# Minibinder substitutions against a PTS EIIA type-2 domain-containing protein from Aerococcus

Target sequence: MSNYLDFYYYKYEGDSNKKLFFEKILNQLGSDYFSDDVLLQQELIEREDEGCSIIADGLAMPHIVSTSIVRNVVAVVSIPRSFSGWFQKMSVDTAIILLVKEDNKADELEEIQNIIKKLSIDKNCEFIRVANVEDIEELLMFRK

Starting binder: NKAREILIFLIIDAIEEILKEMGNENYKEVAEDYRSEFESLPDATLHALLVYLVKELRAVRRRR

Predicted starting complex, target first:
């Protein structure tokens, strides 16, 4: 089995501050996934400031393609206290972060496409907000 | 640049799925016609478009 897309899960209990939020996520992932975490954090913040990433009730999909990323990863972040003001006055309790490197083979892109297609189903969006990590990983990472 | 190419690729793929769900038999050709238009858009617009298309694909699936 090729490892074209890694899965990560994190429970964020900090303040509703995107600088802190992305800093914590990148710190938890570690240097195996990126070459420049400060630049990547700045890029993620800039993208979120430029437009809304909320794809369903309570659910955001922050995403970026960057030279700072060395391994593709989908990071599911549960936010038990909720993140108020993710975009304008809208709150989220879950973020699904897609970190995509610039050099991808077709098989690697297919795994990213599959994540996006799964997030285009209401049942999956609802499920991801409440399910445990093992069930979320099974939903997102295995073909069914 | 490569980052924009990847983002546009994901956008085109989402449009293909929307057209397919709507019953367009030429969904690949129709979606591909958009590529040149997307190559001129700002990065922020491309990111917003991808988010919009995820929601639009969900909406099209609901109508079926």
């Amino acid at each position: 089995m090729s490892n074209y897309l890694d899965f990560y899960y994190y429970k964020y209990e900090g303040d509703s501050n995107k600088k802190l939020f992305f800093e914590k996520i990148l710190n938890q992932l570690g240097s195996d996934y990126f070459s420049d975490d400060v630049l990547l954090q700045q890029e993620l913040i800039e993208r979120e400031d430029e437009g809304c990433s909320i794809i369903a009730d309570g659910l955001a999909m922050p995403h970026i393609v960057s030279t700072s990323i060395v391994r593709n990863v989908v990071a599911v972040v549960s936010i038990p206290r909720s993140f108020s003001g993710w975009f304008q006055k809208m709150s989220v309790d879950t973020a699904i972060i897609l970190l995509v490197k610039e050099d991808n083979k077709a098989d690697e892109l297919e795994e990213i496409q599959n994540i996006i297609k799964k997030l285009s189903i209401d049942k999956n969006c609802e499920f991801i907000r409440v399910a445990n990590v093992e069930d979320i990983e099974e939903l997102l990472m295995f073909r069914k | 640049n490569k980052a924009r190419e990847i983002l546009i690729f994901l956008i085109i793929d989402a449009i293909e799925e929307i057209l397919k769900e709507m019953g367009n038999e030429n969904y690949k050709e129709v979606a591909e016609d958009y590529r040149s238009e997307f190559e001129s858009l700002p990065d922020a617009t491309l990111h917003a478009l991808l988010v919009y298309l995820v929601k639009e694909l969900r909406a099209v699936r609901r109508r079926r």

All structures and binding effects described here were computed, and none was measured.

## The middle of helix 1

D13→I: probably a worse binder than the starting design, which remained the template, the best design so far. The binder's D13 had rested against target Q113 and formed a salt bridge with target K117. Isoleucine kept the Q113 contact but offered the lysine no polar partner, a likely cost at this site.

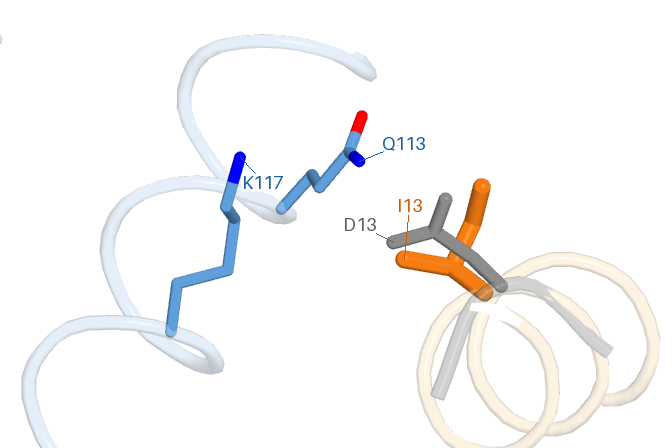
D13→I beside target Q113 and K117, with the old side chain gray, the new one orange and target residues blue. Only one of the repeated predictions is pictured each time, with dashes for its possible hydrogen bonds; the text follows the consensus of the predictions, so the two can differ.

For L10→F, the prediction was no real change in binding. Leucine had touched target I112 and I116, and the larger ring also reached L109 and Q113. Meanwhile, binder L50 lost contact with target H63 and I116, and binder K2 lost its salt bridge, possibly offsetting the gain. The template kept leucine.

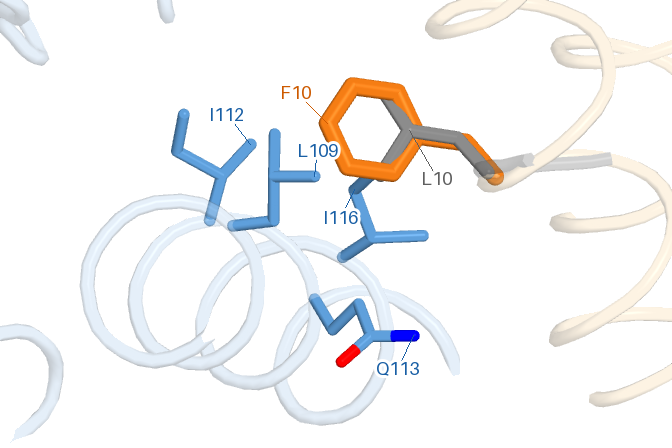
L10→F with target L109, I112, Q113 and I116.

## Contacts along helices 1 and 3

When I6→Q and V51→Y were introduced, predicted binding was severely impaired. In the template, I6 lay against target V65 and L109, and V51 against target S53. The mutant could not be placed reliably on the target. Added polarity at 6 or bulk at 51 could have been responsible, and neither was kept.

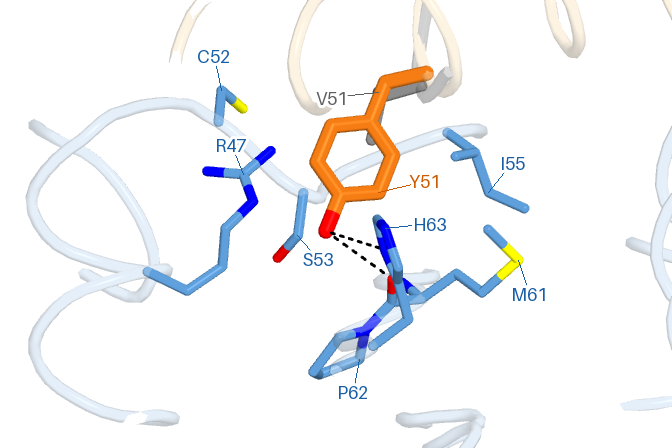
V51→Y with target R47, C52, S53, I55, M61, P62 and H63.

The mutant with D13→N and R61→Q was predicted to bind on par with the template, which stayed in place. Asparagine gave up the salt bridge to target K117 but hydrogen-bonded to Q113. Glutamine lost arginine's hydrogen bond to the K117 backbone and only grazed target S120 and I121. Set beside D13→I, this suggested that polarity mattered more than charge at 13.

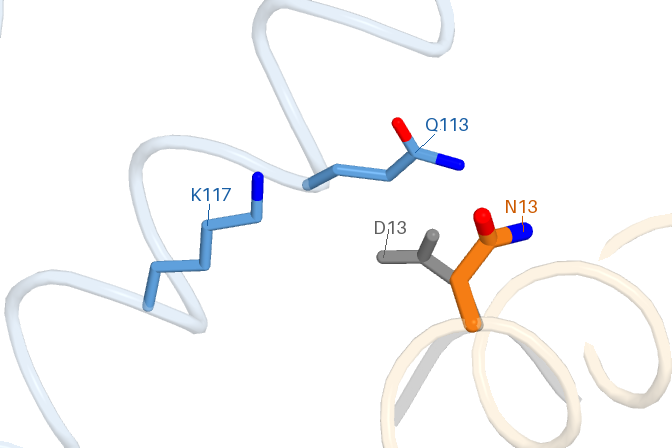
D13→N with target Q113 and K117.

With A44→V and H47→L in place, the binder was expected to hold the target far more loosely, and both were dropped. Valine touched target E50 as alanine had. Leucine still lay against target R47 and H63 and kept a backbone hydrogen bond, but could not reproduce histidine's side-chain hydrogen bonds to them. That loss was a plausible cause, although the substitutions were not tested separately.

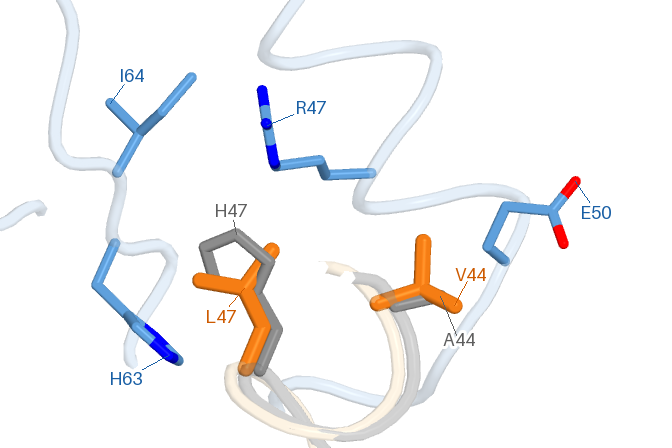
H47→L and A44→V with target R47, E50, H63 and I64.

V51→H with R58→N: probably a much worse binder, so the template stood. Histidine added hydrogen bonds to target H63 and the backbone of C52 and M61. Asparagine replaced arginine's salt bridge to target D122 with a hydrogen bond and lost the bonds to the I55 and L119 backbone. Burying a polar ring near target I55 and M61 may have cost more than its bonds repaid, but either substitution could have contributed.

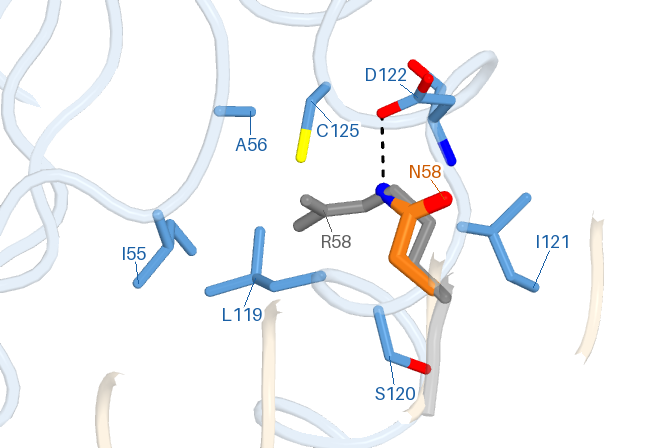
R58→N with target I55, A56, L119, S120, I121, D122 and C125.

For A14→V with V51→I, the predicted result was enhanced binding, and this mutant became the template. V51 had touched only target S53, whereas isoleucine also reached I55, M61 and H63. Position 14 went from no steady contact to brushing target I116. Better nonpolar filling at 51 was the likelier explanation, though no mutant isolated it.

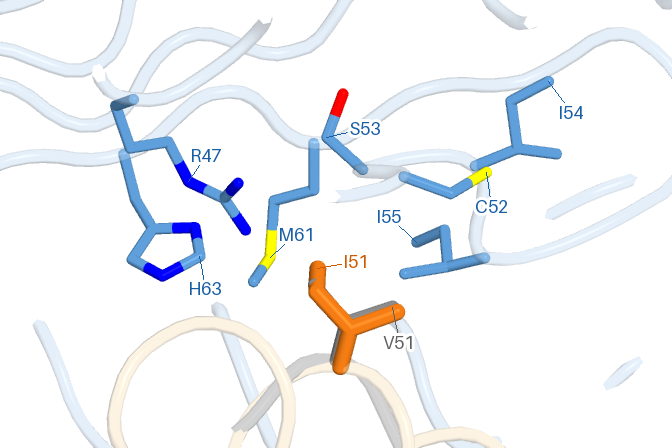
V51→I with target R47, C52, S53, I54, I55, M61 and H63.

When A3→V and R58→Y were introduced, predicted binding fell sharply, and the template was retained. Valine still touched target V65 and E102 but lacked alanine's backbone hydrogen bond to E102. Tyrosine kept only the contact with target S120, losing arginine's salt bridge and hydrogen bonds. Binder H47 also stopped packing against target H63, so the rigid ring or the branched valine may have disturbed the wider fit.

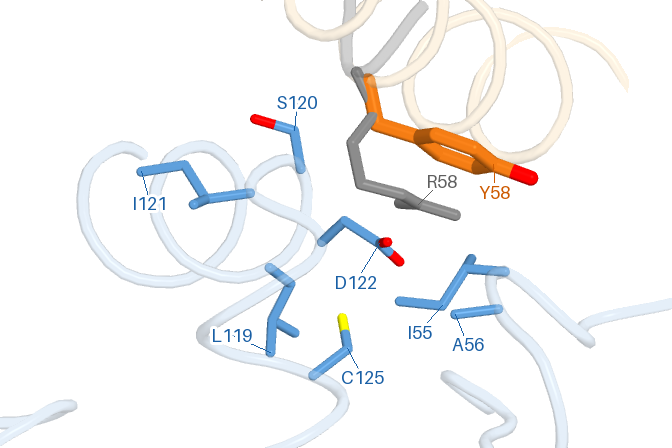
R58→Y with target I55, A56, L119, S120, I121, D122 and C125.

The mutant carrying I6→R and R61→D had far weaker predicted binding than the template and was set aside. Arginine at 6 hydrogen-bonded to the backbone of target E102 and N104 but left V65. Aspartate at 61 lost the bond to the target K117 backbone and brought a negative charge toward the loop bearing D122. Binder L50 and I51 both lost contact with target M61. Lost hydrophobic cover and charge repulsion were both plausible causes.

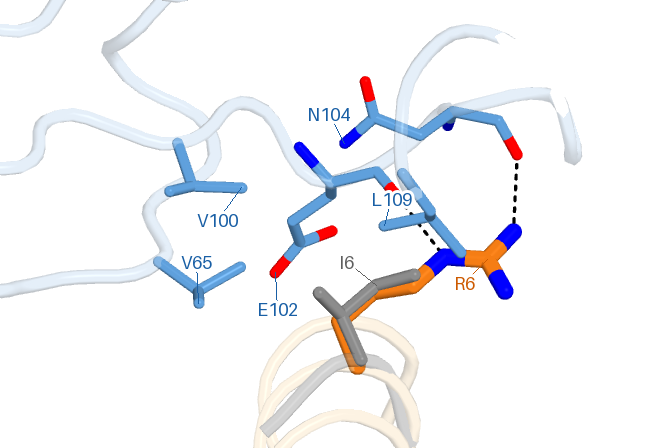
I6→R with target V65, V100, E102, N104 and L109.

Once A3→E and R62→Y were made, the modelled binder held the target more loosely, and neither was carried forward. Glutamate gained a salt bridge with target R47 but sat close to the like-charged E102. Tyrosine scarcely reached target D122, with which R62 had formed a salt bridge. Either electrostatic change could have accounted for the decline.

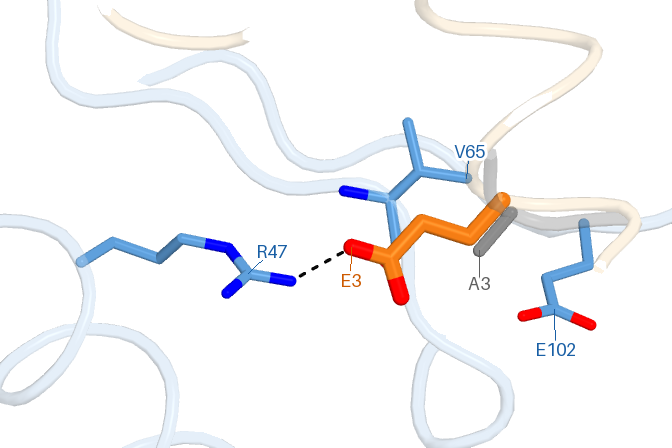
A3→E with target R47, V65 and E102.

## The middle and end of helix 3

A48→V with L50→R: probably a much worse binder, leaving the template unchanged. A48 had made no steady contact, while L50 lay against target M61 and H63. The mutant had no dependable bound arrangement. Forcing a long, charged side chain into leucine's hydrophobic site was the likelier problem, though valine could not be excluded.

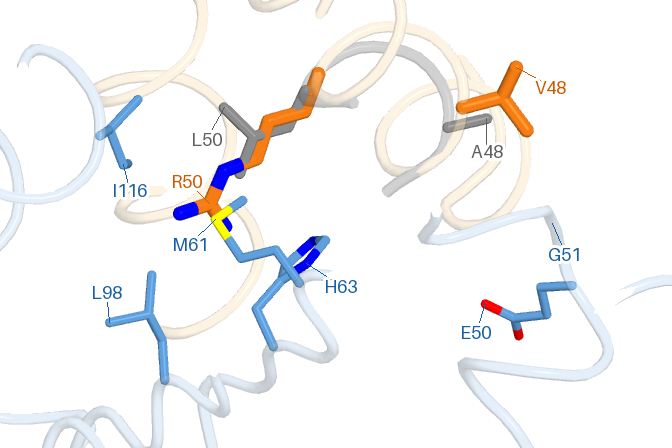
L50→R and A48→V with target E50, G51, M61, H63, L98 and I116.

For A48→N alone, the prediction was essentially unaltered binding, and the template kept alanine. Asparagine reached across to hydrogen-bond with the backbone of target E50. An exposed hydrogen bond often merely replaces one to water, which may be why this one added little.

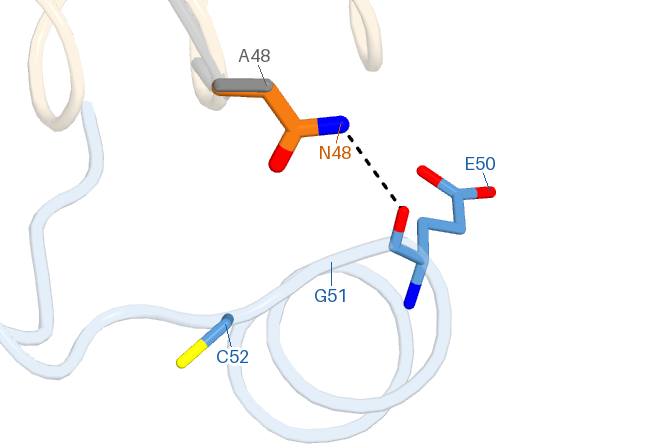
A48→N with target E50, G51 and C52.

When A48→N was combined with R58→A, predicted binding improved, and the pair entered the template. N48 again bonded to the target E50 backbone. Alanine gave up all of arginine's contacts except that with target S120, while binder V54 gained a backbone hydrogen bond to S120 and binder R62 packed against target D122.

Since A48→N alone had been neutral, the gain pointed to R58→A, at least alongside N48. A very small side chain may have let the helix settle against the target loop in a way that arginine, asparagine and tyrosine did not.

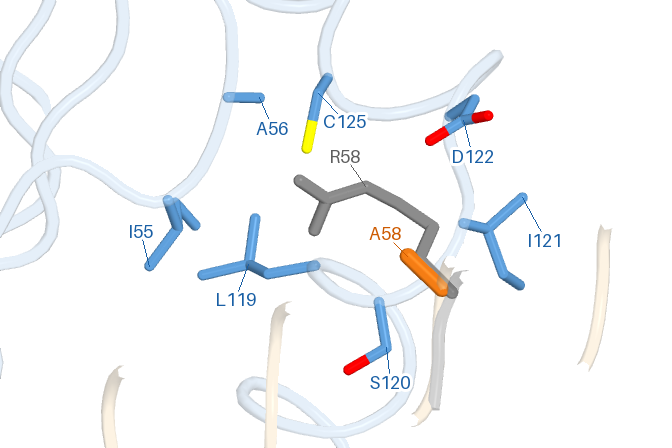
R58→A with target I55, A56, L119, S120, I121, D122 and C125.

## The start of helix 1 and the end of helix 3

The mutant with A3→K and R61→I matched the template in predicted binding and did not replace it. Lysine kept the contact with target V65 but lost that with E102, forming no salt bridge. Isoleucine gave up R61's hydrogen bonds to the backbone of target K117 and S120. Binder E17 picked up a salt bridge with K117, which may have compensated.

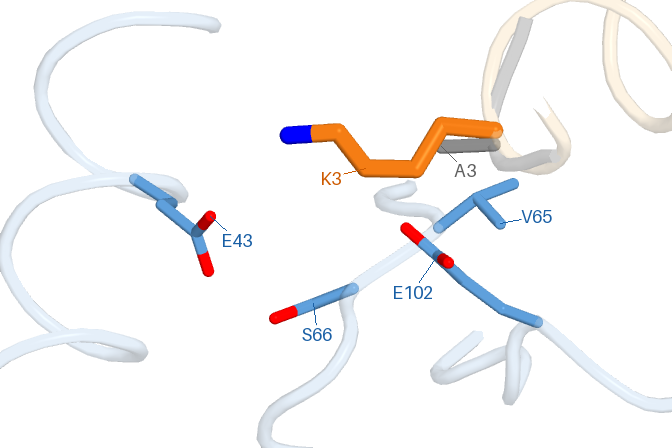
A3→K with target E43, V65, S66 and E102.

With K2→E and L57→S in place, the binder was expected to bind more loosely, so the template stood. The charge reversal put a carboxylate beside target E102, where lysine had been complementary. Serine made only glancing contact with target S120, against which leucine had packed, and binder V54 and A58 also lost interactions with S120. Both ends of the interface may have suffered.

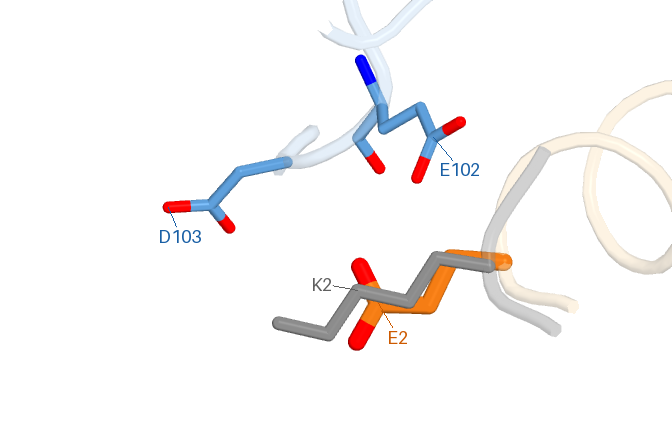
K2→E with target E102 and D103.

## The helix 1 face toward target L109

F9→A: probably a better binder, and it became the template. Phenylalanine had lain against target L109 and Q113, which alanine hardly reached. Binder L10 now made contact with L109, so removing the ring may have allowed a closer fit, although the contacts explained the gain only in part.

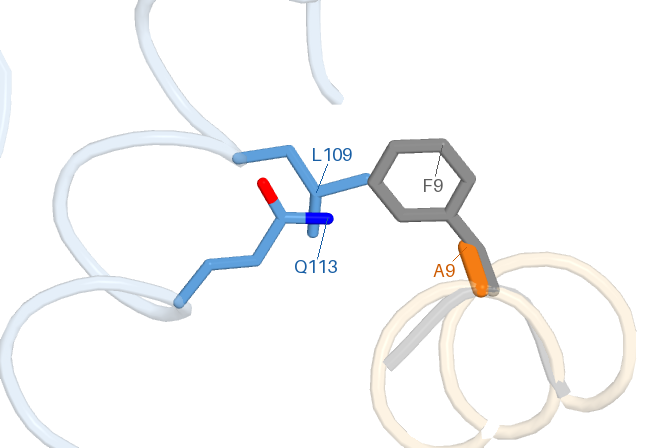
F9→A with target L109 and Q113.

For A3→E with I6→V, the prediction was no appreciable change, and neither was kept. Glutamate again sat near the like-charged target E102. Valine retained the contact with target V65 and touched E102, but lost N104 and L109. Tolerance of E3 here hinted that R62→Y had caused the earlier decline, though the template and partner substitution differed.

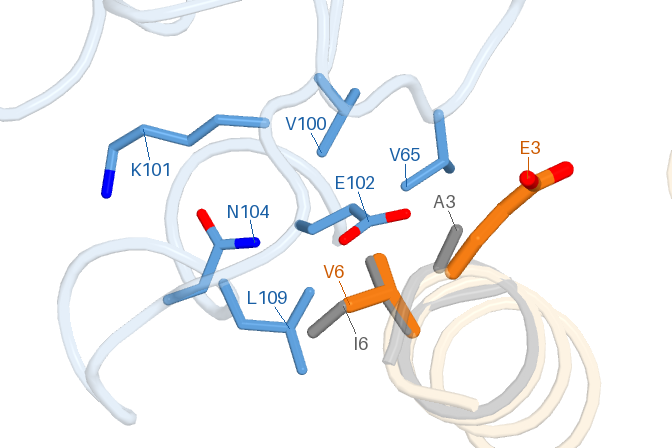
I6→V and A3→E with target V65, V100, K101, E102, N104 and L109.

## The final design and the target's preferences

The best design carried F9→A, A14→V, A48→N, V51→I and R58→A. Its predicted binding was far better than that of the starting design, and its interface was modelled with confidence.

Final binder: NKAREILIALIIDVIEEILKEMGNENYKEVAEDYRSEFESLPDATLHNLLIYLVKELAAVRRRR

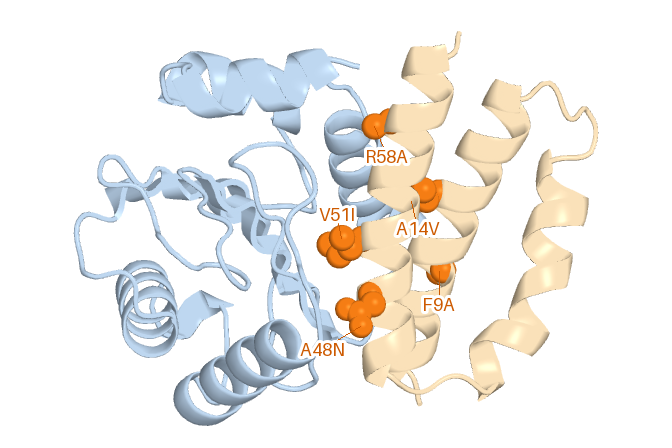
The final complex, with the target pale blue, the binder pale orange and side chains that differ from the start as orange spheres.

The predictions favored a hydrophobic center, with binder I6 against target V65 and L109, L10 against L109, I112 and I116, and L50 and I51 against M61 and H63. Every mutant with a polar or charged residue at 6, 50 or 51 fared much worse, though each carried a second substitution.

Around that center, they favored polar partners: binder H47 for target H63, aspartate or asparagine at 13 for target Q113 and K117, K2 near target E102 and D103, and R62 for target D122. Binder positions 3 and 48 accepted some variety, as did 61, where glutamine and isoleucine appeared in neutral mutants.

Alanine was preferred at binder positions 9 and 58, even though the larger original residues made more contacts. The predictions argued against a hydrophobic residue at 13 and, less certainly because the substitutions were paired, against leucine at 47, serine at 57, tyrosine at 58 or 62, and acidic residues at 2 or 61.